User: A loop serine sits at the centre of an antibody's footprint on an archaeal Lrp/AsnC family transcriptional regulator. How do substitutions in this Fv affect the fit?

Target: MAAIDEHDSVATAIVLISTKPGFEKSISETLSEMSEVVESMVLFGEYDAYCKIVMPDFTSLSSFILHKIRTIDGVISTTTLTAAASHQ

Starting Fv: VH: QVQLVQSGAEVKKPGASVKVSCKGSGYDFTLSFIHWVRQAPGQRLEWIGEILVVFRRKKYNQKFKGRVTLTVDISASTAYMELSSLRSEDTAVYYCARVRWGPGPNAPMDIWGQGTLVTVSS VL: DVVMTQSPLSLPVTPGEPASISCRSSQSVTDSLGYSYLNWYLQKPGQSPQLLIYGASNRDSGVPDRFSGSGSGTDFTLKISRVEAEDVGVYYCMQHYHKPYTFGQGTKVEIK

A model of the two together, with the target as the first chain:
């Protein structure tokens, strides 16, 4: 809890993921192994998976998505929703 | 300047637990992971797990499933590794190491503690 | 688990001569953008490991330029162009692409 109060520069994103058919479970398992992924789940509908990621700044957030999320086998595309201001 | 300082050597009997501390200084402790790695005598290094300090998010090598617990005390800039149900094969030097959170996907274990010898003898 | 295999395991060298250490992984540790999650560490006698090379080829700050790393995929090499007495110790490669992260057996470099 204390670290959240010091996180003015912490960048948070919701990443919506489109996958190849049949890759939803393996992608979800891969996401769950990453400490930077604070929440993930398989979805039904327009997108196939979702994750919430945290990084110290937007540059590192963008780099993480590019190198760690988009490179997962079976990921077709990602849509990033960057958090605005904290609700607190 | 940036350093990790670990607690002193410990001698334990089989079945006991050990808790090793790792205090960081000279940097923002919350902008890091602390990794734990051990080295049995004459053996290779073995990764135990990691904790992302700011969120206390933990991942463990499944080899240690159920026996290892990683924690942090952010106010004290200290990480802890507790290993339970000790066996003679757990005799090793235990290291903590820092990985900076945020530089990029290739961030390495760039600063290591001095190591803590844990001896488990019957 | 990804198995990391180093060769040779023991490497006696004469000061001033080159040294080369091979590290091979059982699975690729290079991502689709070409980044290699492969580090080299040196553990000098009685000391903790210290970082030499990260990302297969990048020297850590303060590491002399006689150390160089290369490779991708499953095959990696650490080279020391001219070995010095202070370079003795055990060299480990380490991958951090697949969890659990794993280390090679180590290559003991000795002056002979």
């Amino acid at each position: 809890m204390a670290a959240i109060d010091e996180h003015d520069s912490v960048a948070t994103a919701i990443v919506l993921i489109s996958t190849k058919p049949g890759f939803e479970k393996s992608i979800s398992e891969t996401l769950s192994e990453m400490s930077e992924v604070v929440e993930s789940m398989v979805l039904f509908g327009e997108y196939d998976a979702y994750c919430k990621i945290v990084m110290p700044d937007f540059t590192s957030l963008s780099s993480f998505i590019l190198h760690k999320i988009r490179t997962i086998d079976g990921v077709i595309s990602t849509t990033t929703l960057t958090a605005a201001a904290s609700h607190q | 300047q940036v350093q990790l300082v670990q607690s002193g050597a410990e001698v334990k009997k089989p079945g006991a637990s050990v808790k090793v501390s790792c205090k960081g200084s000279g940097y923002d402790f919350t902008l890091s992971f602390i990794h734990w790695v051990r080295q049995a005598p004459g053996q290779r290094l073995e990764w135990i797990g990691e904790i992302l300090v700011v969120f206390r998010r933990k991942k463990y090598n499944q080899k240690f499933k159920g026996r290892v617990t990683l924690t942090v005390d952010i106010s004290a800039s200290t990480a802890y590794m507790e290993l339970s149900s000790l066996r003679s094969e757990d005799t090793a030097v235990y290291y903590c190491a820092r990985v900076r959170w945020g530089p990029g996907p290739n961030a390495p274990m760039d600063i290591w503690g001095q190591g803590t010898l844990v001896t488990v003898s019957s | 688990d990804v198995v990391m295999t180093q060769s040779p395991l023991s490497l006696p060298v004469t000061p001033g001569e080159p040294a080369s250490i091979s590290c091979r992984s059982s699975q690729s540790v290079t991502d689709s953008l070409g980044y290699s999650y492969l580090n080299w560490y040196l553990q000098k006698p009685g000391q903790s490991p210290q970082l030499l090379i990260y990302g297969a080829s990048n020297r850590d700050s303060g590491v002399p330029d006689r150390f160089s790393g290369s490779g991708s995929g499953t095959d990696f090499t650490l080279k020391i162009s001219r070995v010095e007495a202070e370079d003795v110790g055990v060299y480990y490669c380490m991958q951090h692409y697949h969890k659990p992260y794993t280390f090679g057996q180590g290559t003991k470099v000795e002056i002979k």

Advisor: Every structure and outcome here is a prediction, and none comes from a binding measurement. That serine is target Ser35, and the site also takes in nearby strands and helices. Numbering runs sequentially along each chain, not by an antibody scheme. Each variant is compared with the parent sequence, meaning the best design so far.

User: Heavy Gly104 in CDR-H3 only grazes target Ser63. What does Gly104→Ser do?

Advisor: It scores about level with the parent sequence, which stays. The serine finds no steady partner, and heavy Pro105 loses its contact with target Lys68 at no evident cost.

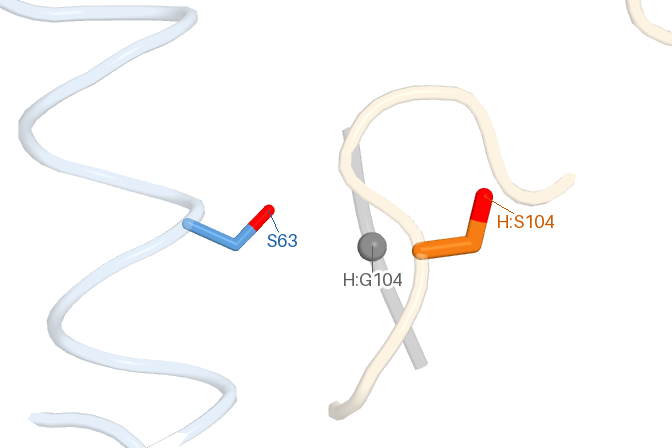
Heavy Gly104→Ser beside target Ser63, with the old residue in gray, the new in orange and the target in blue. Here and below, any dashes link polar atoms that lie close in one sampled model; only those that persist from model to model count as bonds in the text.

User: Heavy Glu50 in CDR-H2 hydrogen-bonds to target Ser35. How does Glu50→Ala fare?

Advisor: It scores far below the parent sequence. No reliable bound arrangement emerges, so there are no new contacts to read. Alanine's side chain cannot accept a hydrogen bond from the serine hydroxyl, a plausible cause.

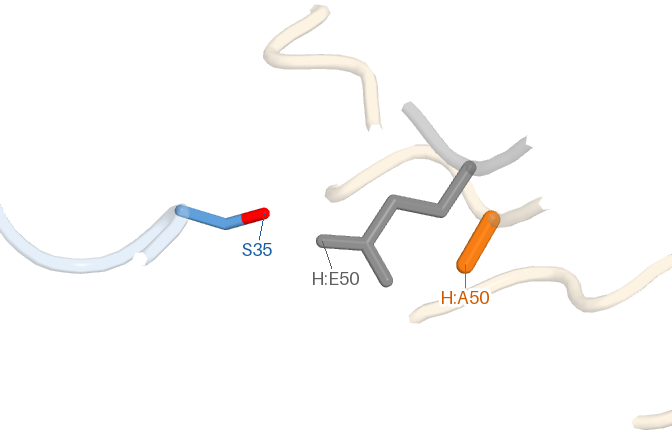
Heavy Glu50→Ala beside target Ser35.

User: In CDR-L1, light Leu33 rests against target Leu66 and His67, and light Tyr35 against His67. What about Leu33→Trp/Tyr35→Trp?

Advisor: The pair is predicted to weaken binding greatly, leaving the antibody's placement uncertain. Two indole rings may be too bulky against this helix, though neither can be blamed individually.

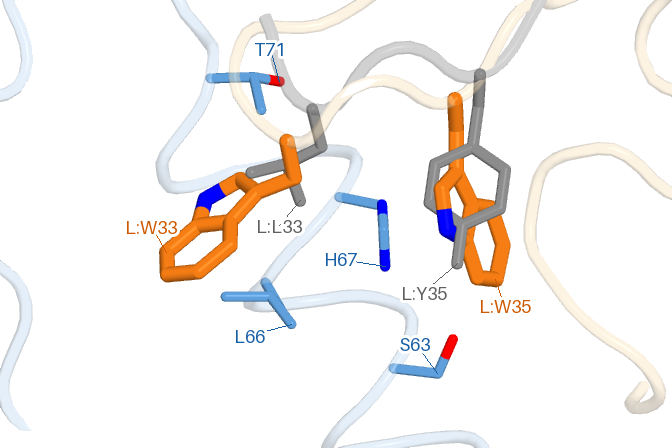
Light Leu33→Trp/Tyr35→Trp with target Ser63, Leu66, His67 and Thr71.

User: Light Lys99 in CDR-L3 hydrogen-bonds to the backbone of target Glu33. What happens with Lys99→Tyr?

Advisor: It is predicted to be very harmful, and the complex cannot be modelled with confidence. A rigid ring probably cannot stand in for a flexible chain that brings a charged amine to a backbone carbonyl.

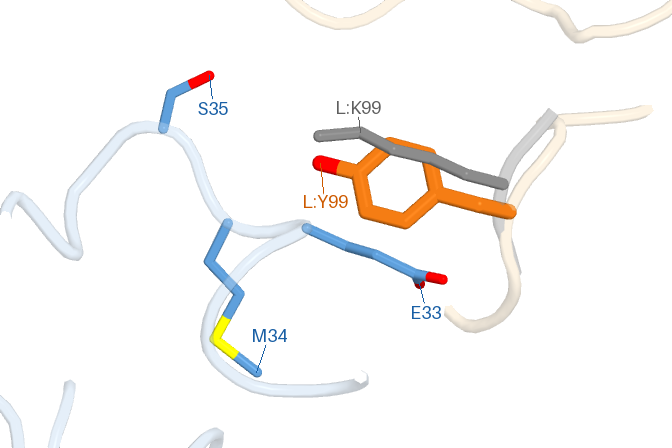
Light Lys99→Tyr near target Glu33, Met34 and Ser35.

User: Heavy Val54 in CDR-H2 has no steady contact with the target. And Val54→Lys?

Advisor: That is predicted to strengthen binding, and the variant becomes the parent sequence. The lysine hydrogen-bonds to the backbone of target Asp8 and lies against target Val10. Its length apparently spans a gap that valine cannot.

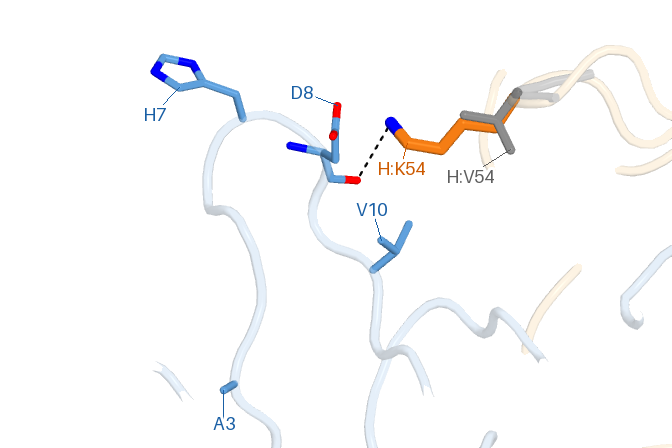
Heavy Val54→Lys with target Ala3, His7, Asp8 and Val10.

User: Its neighbour, heavy Phe55, now touches target Val10 and Val54. What does Phe55→Leu do?

Advisor: It scores above the parent sequence and is carried forward alongside heavy Lys54. Leucine keeps the contact with target Val54 and gives up Val10. A smaller hydrophobic side chain may sit more comfortably against these strands, even though it touches less.

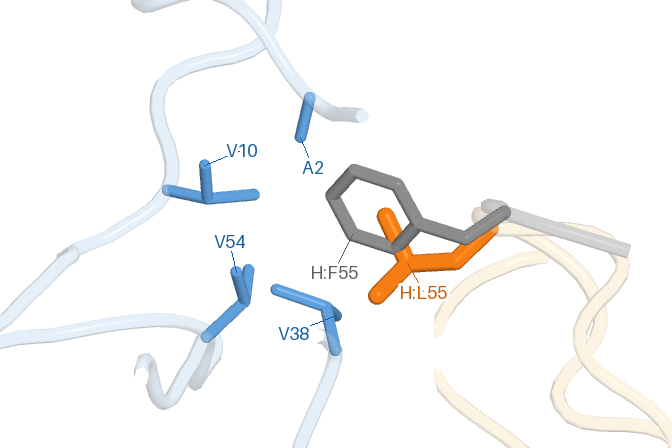
Heavy Phe55→Leu with target Ala2, Val10, Val38 and Val54.

User: Heavy Leu52 in CDR-H2 lies against target Ser35. How about Leu52→Gln?

Advisor: This variant scores far below the parent sequence. Glutamine hardly reaches the serine, and a new contact between heavy Lys54 and target Asp8 does not compensate. Although serine is polar, it seems to need close nonpolar cover from this side.

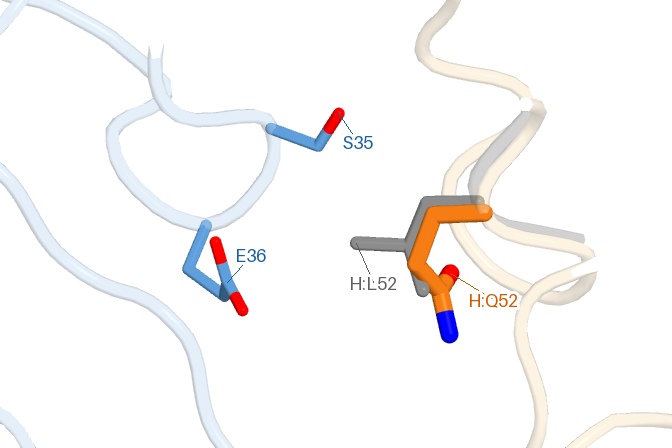
Heavy Leu52→Gln beside target Ser35 and Glu36.

User: Heavy Leu55 sits on target Val54. What comes of Leu55→Tyr?

Advisor: It is predicted to weaken binding sharply. Tyrosine touches target Val10 and Val54, and heavy Trp101 also gains Val10, so the contacts alone do not explain the drop. Leucine does better than both phenylalanine and tyrosine, suggesting that an aromatic ring fits poorly here.

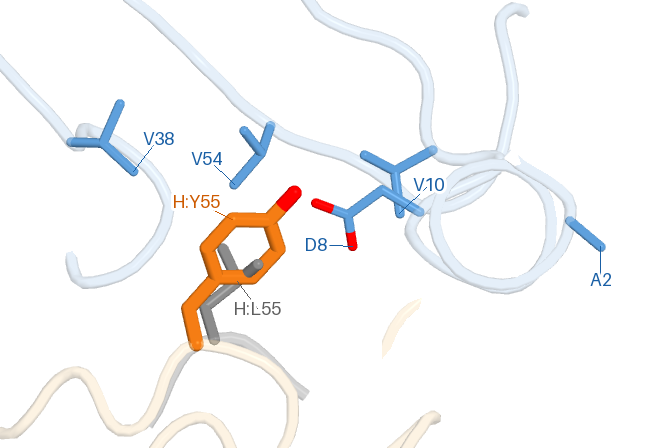
Heavy Leu55→Tyr with target Asp8, Val10, Val38 and Val54.

User: Heavy Glu50 still hydrogen-bonds to target Ser35. What does Glu50→Ala do in the current parent sequence?

Advisor: It is again predicted to be harmful, though less severely. Alanine makes no steady contact, heavy Phe33 comes away from target Ser35 and Glu36, and light Tyr37 leaves target Lys68. The glutamate may help seat the surrounding interface as well as supplying its own bond.

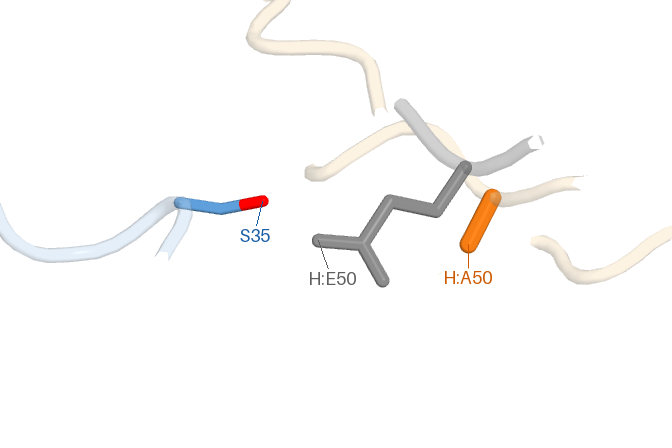
Heavy Glu50→Ala next to target Ser35.

User: Heavy Lys59 in CDR-H2 hydrogen-bonds to the backbone of target Ser32 and leans on Glu33. What about Lys59→Asp?

Advisor: It scores far below the parent sequence. Aspartate only brushes target Glu33 and Ser35. It is shorter, cannot donate that hydrogen bond and brings negative charge to an acidic stretch, all of which probably contribute.

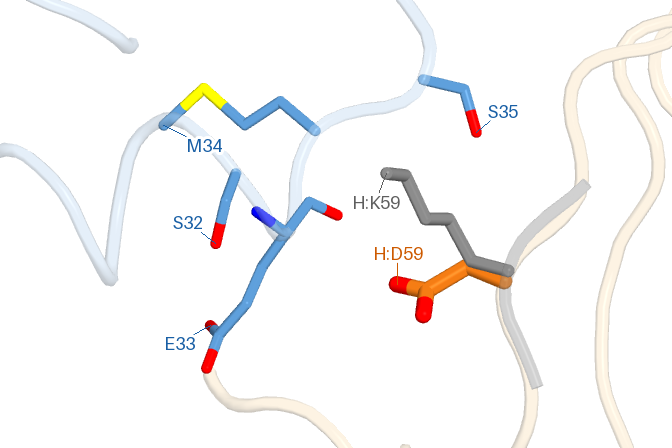
Heavy Lys59→Asp with target Ser32, Glu33, Met34 and Ser35.

User: Heavy Pro105 in CDR-H3 rests on target His67 and Lys68. How does Pro105→Gln compare?

Advisor: It is predicted to be harmless but no improvement, so proline stays. Glutamine touches the same residues, which suggests that this contact does not depend on the proline ring.

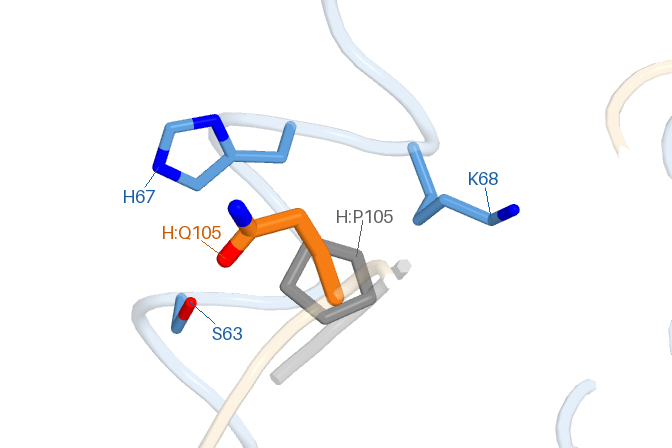
Heavy Pro105→Gln near target Ser63, His67 and Lys68.

User: Take that same proline together with light Asp31, which touches target Thr71 from CDR-L1. What does heavy Pro105→Ala/light Asp31→His do?

Advisor: The pair scores about the same as the parent sequence and is not kept. Alanine contacts target Phe64 instead of His67 and Lys68. The new histidine touches target His67 and Thr71 and hydrogen-bonds to the former, while light Leu33 loses His67. Gains and losses may simply cancel.

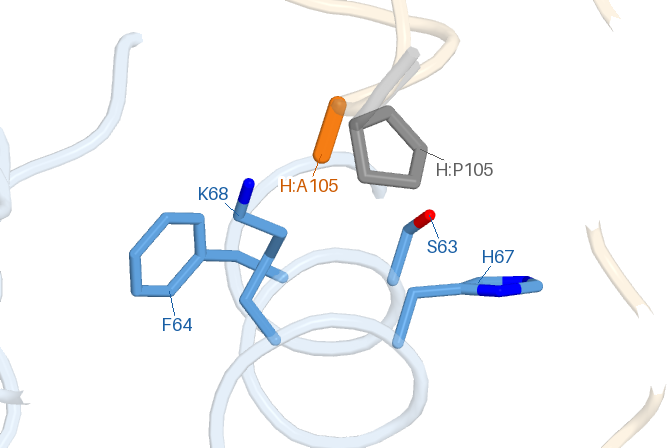
Heavy Pro105→Ala with target Ser63, Phe64, His67 and Lys68.

User: Heavy Gly102 in CDR-H3 skims target Met55, Pro56 and Ser60, while heavy Glu50 bonds to Ser35. What about Glu50→Lys/Gly102→Asn?

Advisor: Together they are predicted to weaken binding greatly. Lysine merely grazes target Ser35, as asparagine does Met55. Heavy Trp101 gains a hydrogen bond to target Glu36 and heavy Pro103 meets Met55, but heavy Leu31, Phe33 and Pro105 lose target Pro56, Glu36 and Lys68, respectively. Losing the glutamate's bond is a likely factor, given the alanine variants, but the asparagine's share is unknown.

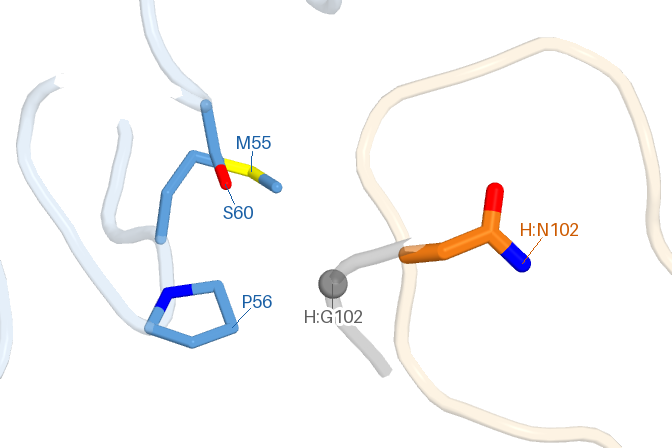
Heavy Gly102→Asn near target Met55, Pro56 and Ser60.

User: Heavy Arg57 in CDR-H2 hydrogen-bonds to the backbone of target Ser35 and Val37 and lies against Ser35 and Val38. Paired with that same glycine, how does Arg57→Ile/Gly102→Arg fare?

Advisor: It scores below the parent sequence. Isoleucine makes only glancing contacts, and the new arginine just skims target Met55 and Pro56. Heavy Glu50 and Lys59 settle against target Ser35, with Lys59 also bonding to the Met34 backbone, but heavy Leu31, Leu52 and Pro105 each lose contact. The missing Arg57 hydrogen bonds may matter, although neither substitution is tested alone.

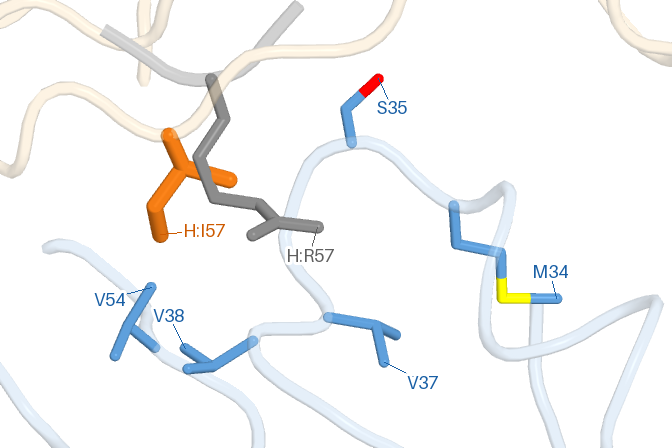
Heavy Arg57→Ile with target Met34, Ser35, Val37, Val38 and Val54.

User: Heavy Phe33 in CDR-H1 covers target Ser35 and Glu36. What does Phe33→Thr do?

Advisor: It is predicted to be harmful. Threonine has no steady target contact, although heavy Leu52 picks up Glu36. The small side chain probably leaves part of the ring's space unfilled.

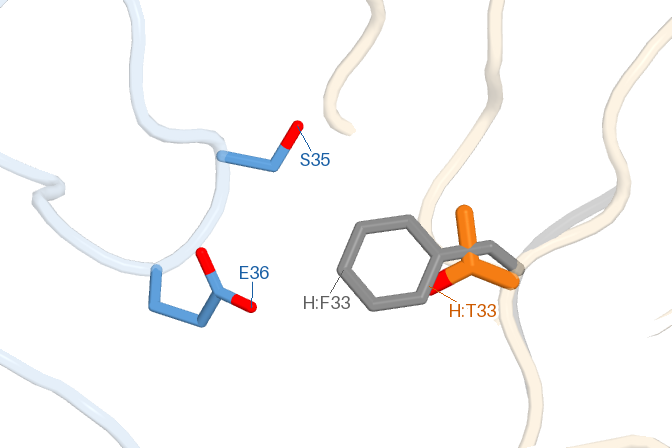
Heavy Phe33→Thr beside target Ser35 and Glu36.

User: Light Lys99 still bonds to the backbone of target Glu33. How about Lys99→Asn?

Advisor: This is predicted to weaken binding. Asparagine scarcely reaches target Glu33, heavy Lys59 loses its hold on target Ser32 and Glu33, and heavy Phe33 leaves Ser35. Both asparagine and tyrosine can donate hydrogen bonds, so lysine's advantage likely lies in its charge and flexible reach.

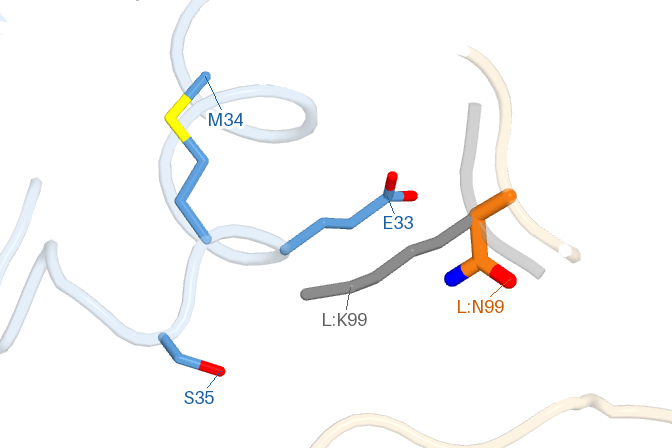
Light Lys99→Asn near target Glu33, Met34 and Ser35.

User: Neither heavy Gly104 nor light His96, in CDR-L3, holds a steady target contact in the parent sequence. What about heavy Gly104→Ser/light His96→Asn?

Advisor: The pair scores above the parent sequence and replaces it. Neither new residue steadily touches the target, but the backbones of heavy Pro103 and Pro105 gain hydrogen bonds to target Ser63 and Lys68, respectively, while heavy Leu31 loses Pro56. This suggests an indirect adjustment of CDR-H3. The serine alone is neutral in the starting design and the asparagine is never tested alone, so the gain could come from the asparagine or from the combination.

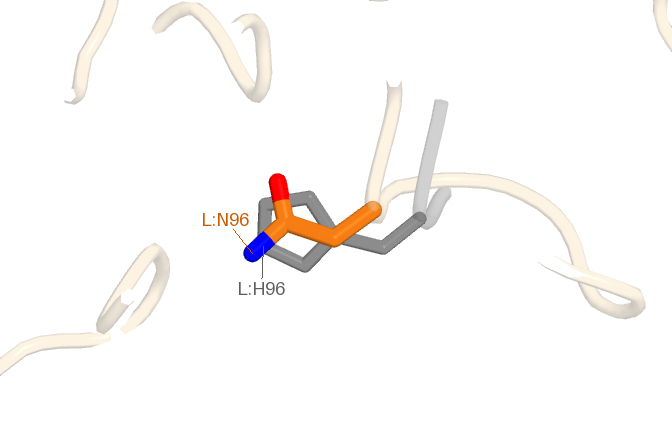
Light His96→Asn, with no target residue close enough to be drawn.

User: Which design comes out best overall?

Advisor: The one carrying heavy Val54→Lys/Phe55→Leu/Gly104→Ser and light His96→Asn. It scores far above the start, and its interface is predicted with confidence. In this model heavy Lys54 still touches target Val10, but its bond to Asp8 does not appear.

Final Fv: VH: QVQLVQSGAEVKKPGASVKVSCKGSGYDFTLSFIHWVRQAPGQRLEWIGEILVKLRRKKYNQKFKGRVTLTVDISASTAYMELSSLRSEDTAVYYCARVRWGPSPNAPMDIWGQGTLVTVSS VL: DVVMTQSPLSLPVTPGEPASISCRSSQSVTDSLGYSYLNWYLQKPGQSPQLLIYGASNRDSGVPDRFSGSGSGTDFTLKISRVEAEDVGVYYCMQNYHKPYTFGQGTKVEIK

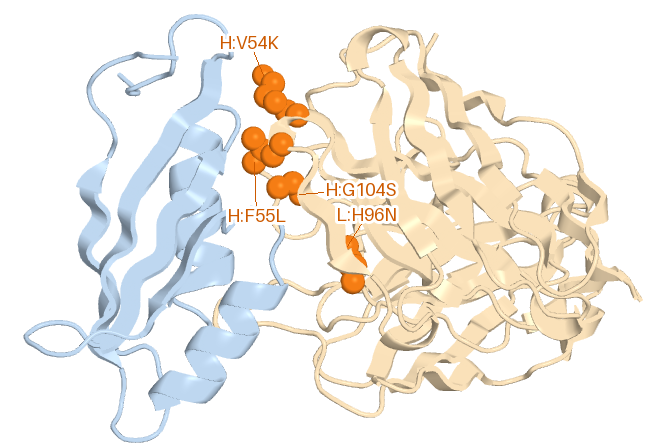
The whole final complex, with the target in pale blue, the antibody in pale orange and side chains that differ from the start as orange spheres.

User: What does this target want from a binder?

Advisor: The predictions favor a close grip around target Ser35: heavy Glu50 to accept a hydrogen bond, with aromatic heavy Phe33 and aliphatic heavy Leu52 as cover. They also favor long, positive side chains that reach the target backbone from Ser32 to Val37, namely heavy Lys59, light Lys99 and, on less direct evidence, heavy Arg57.

Against the strands, lysine is preferred to valine at heavy 54 and leucine to an aromatic ring at heavy 55, while heavy Trp101, never varied, covers target Val54, Met55 and Pro56. Near target His67, heavy 105 tolerates other side chains, and residues outside the contact surface may help position CDR-H3.

The predictions argue against shortening the side chains around the Ser35 loop or reversing their charges, putting a polar glutamine at heavy 52, and placing tryptophans at light 33 and 35 together.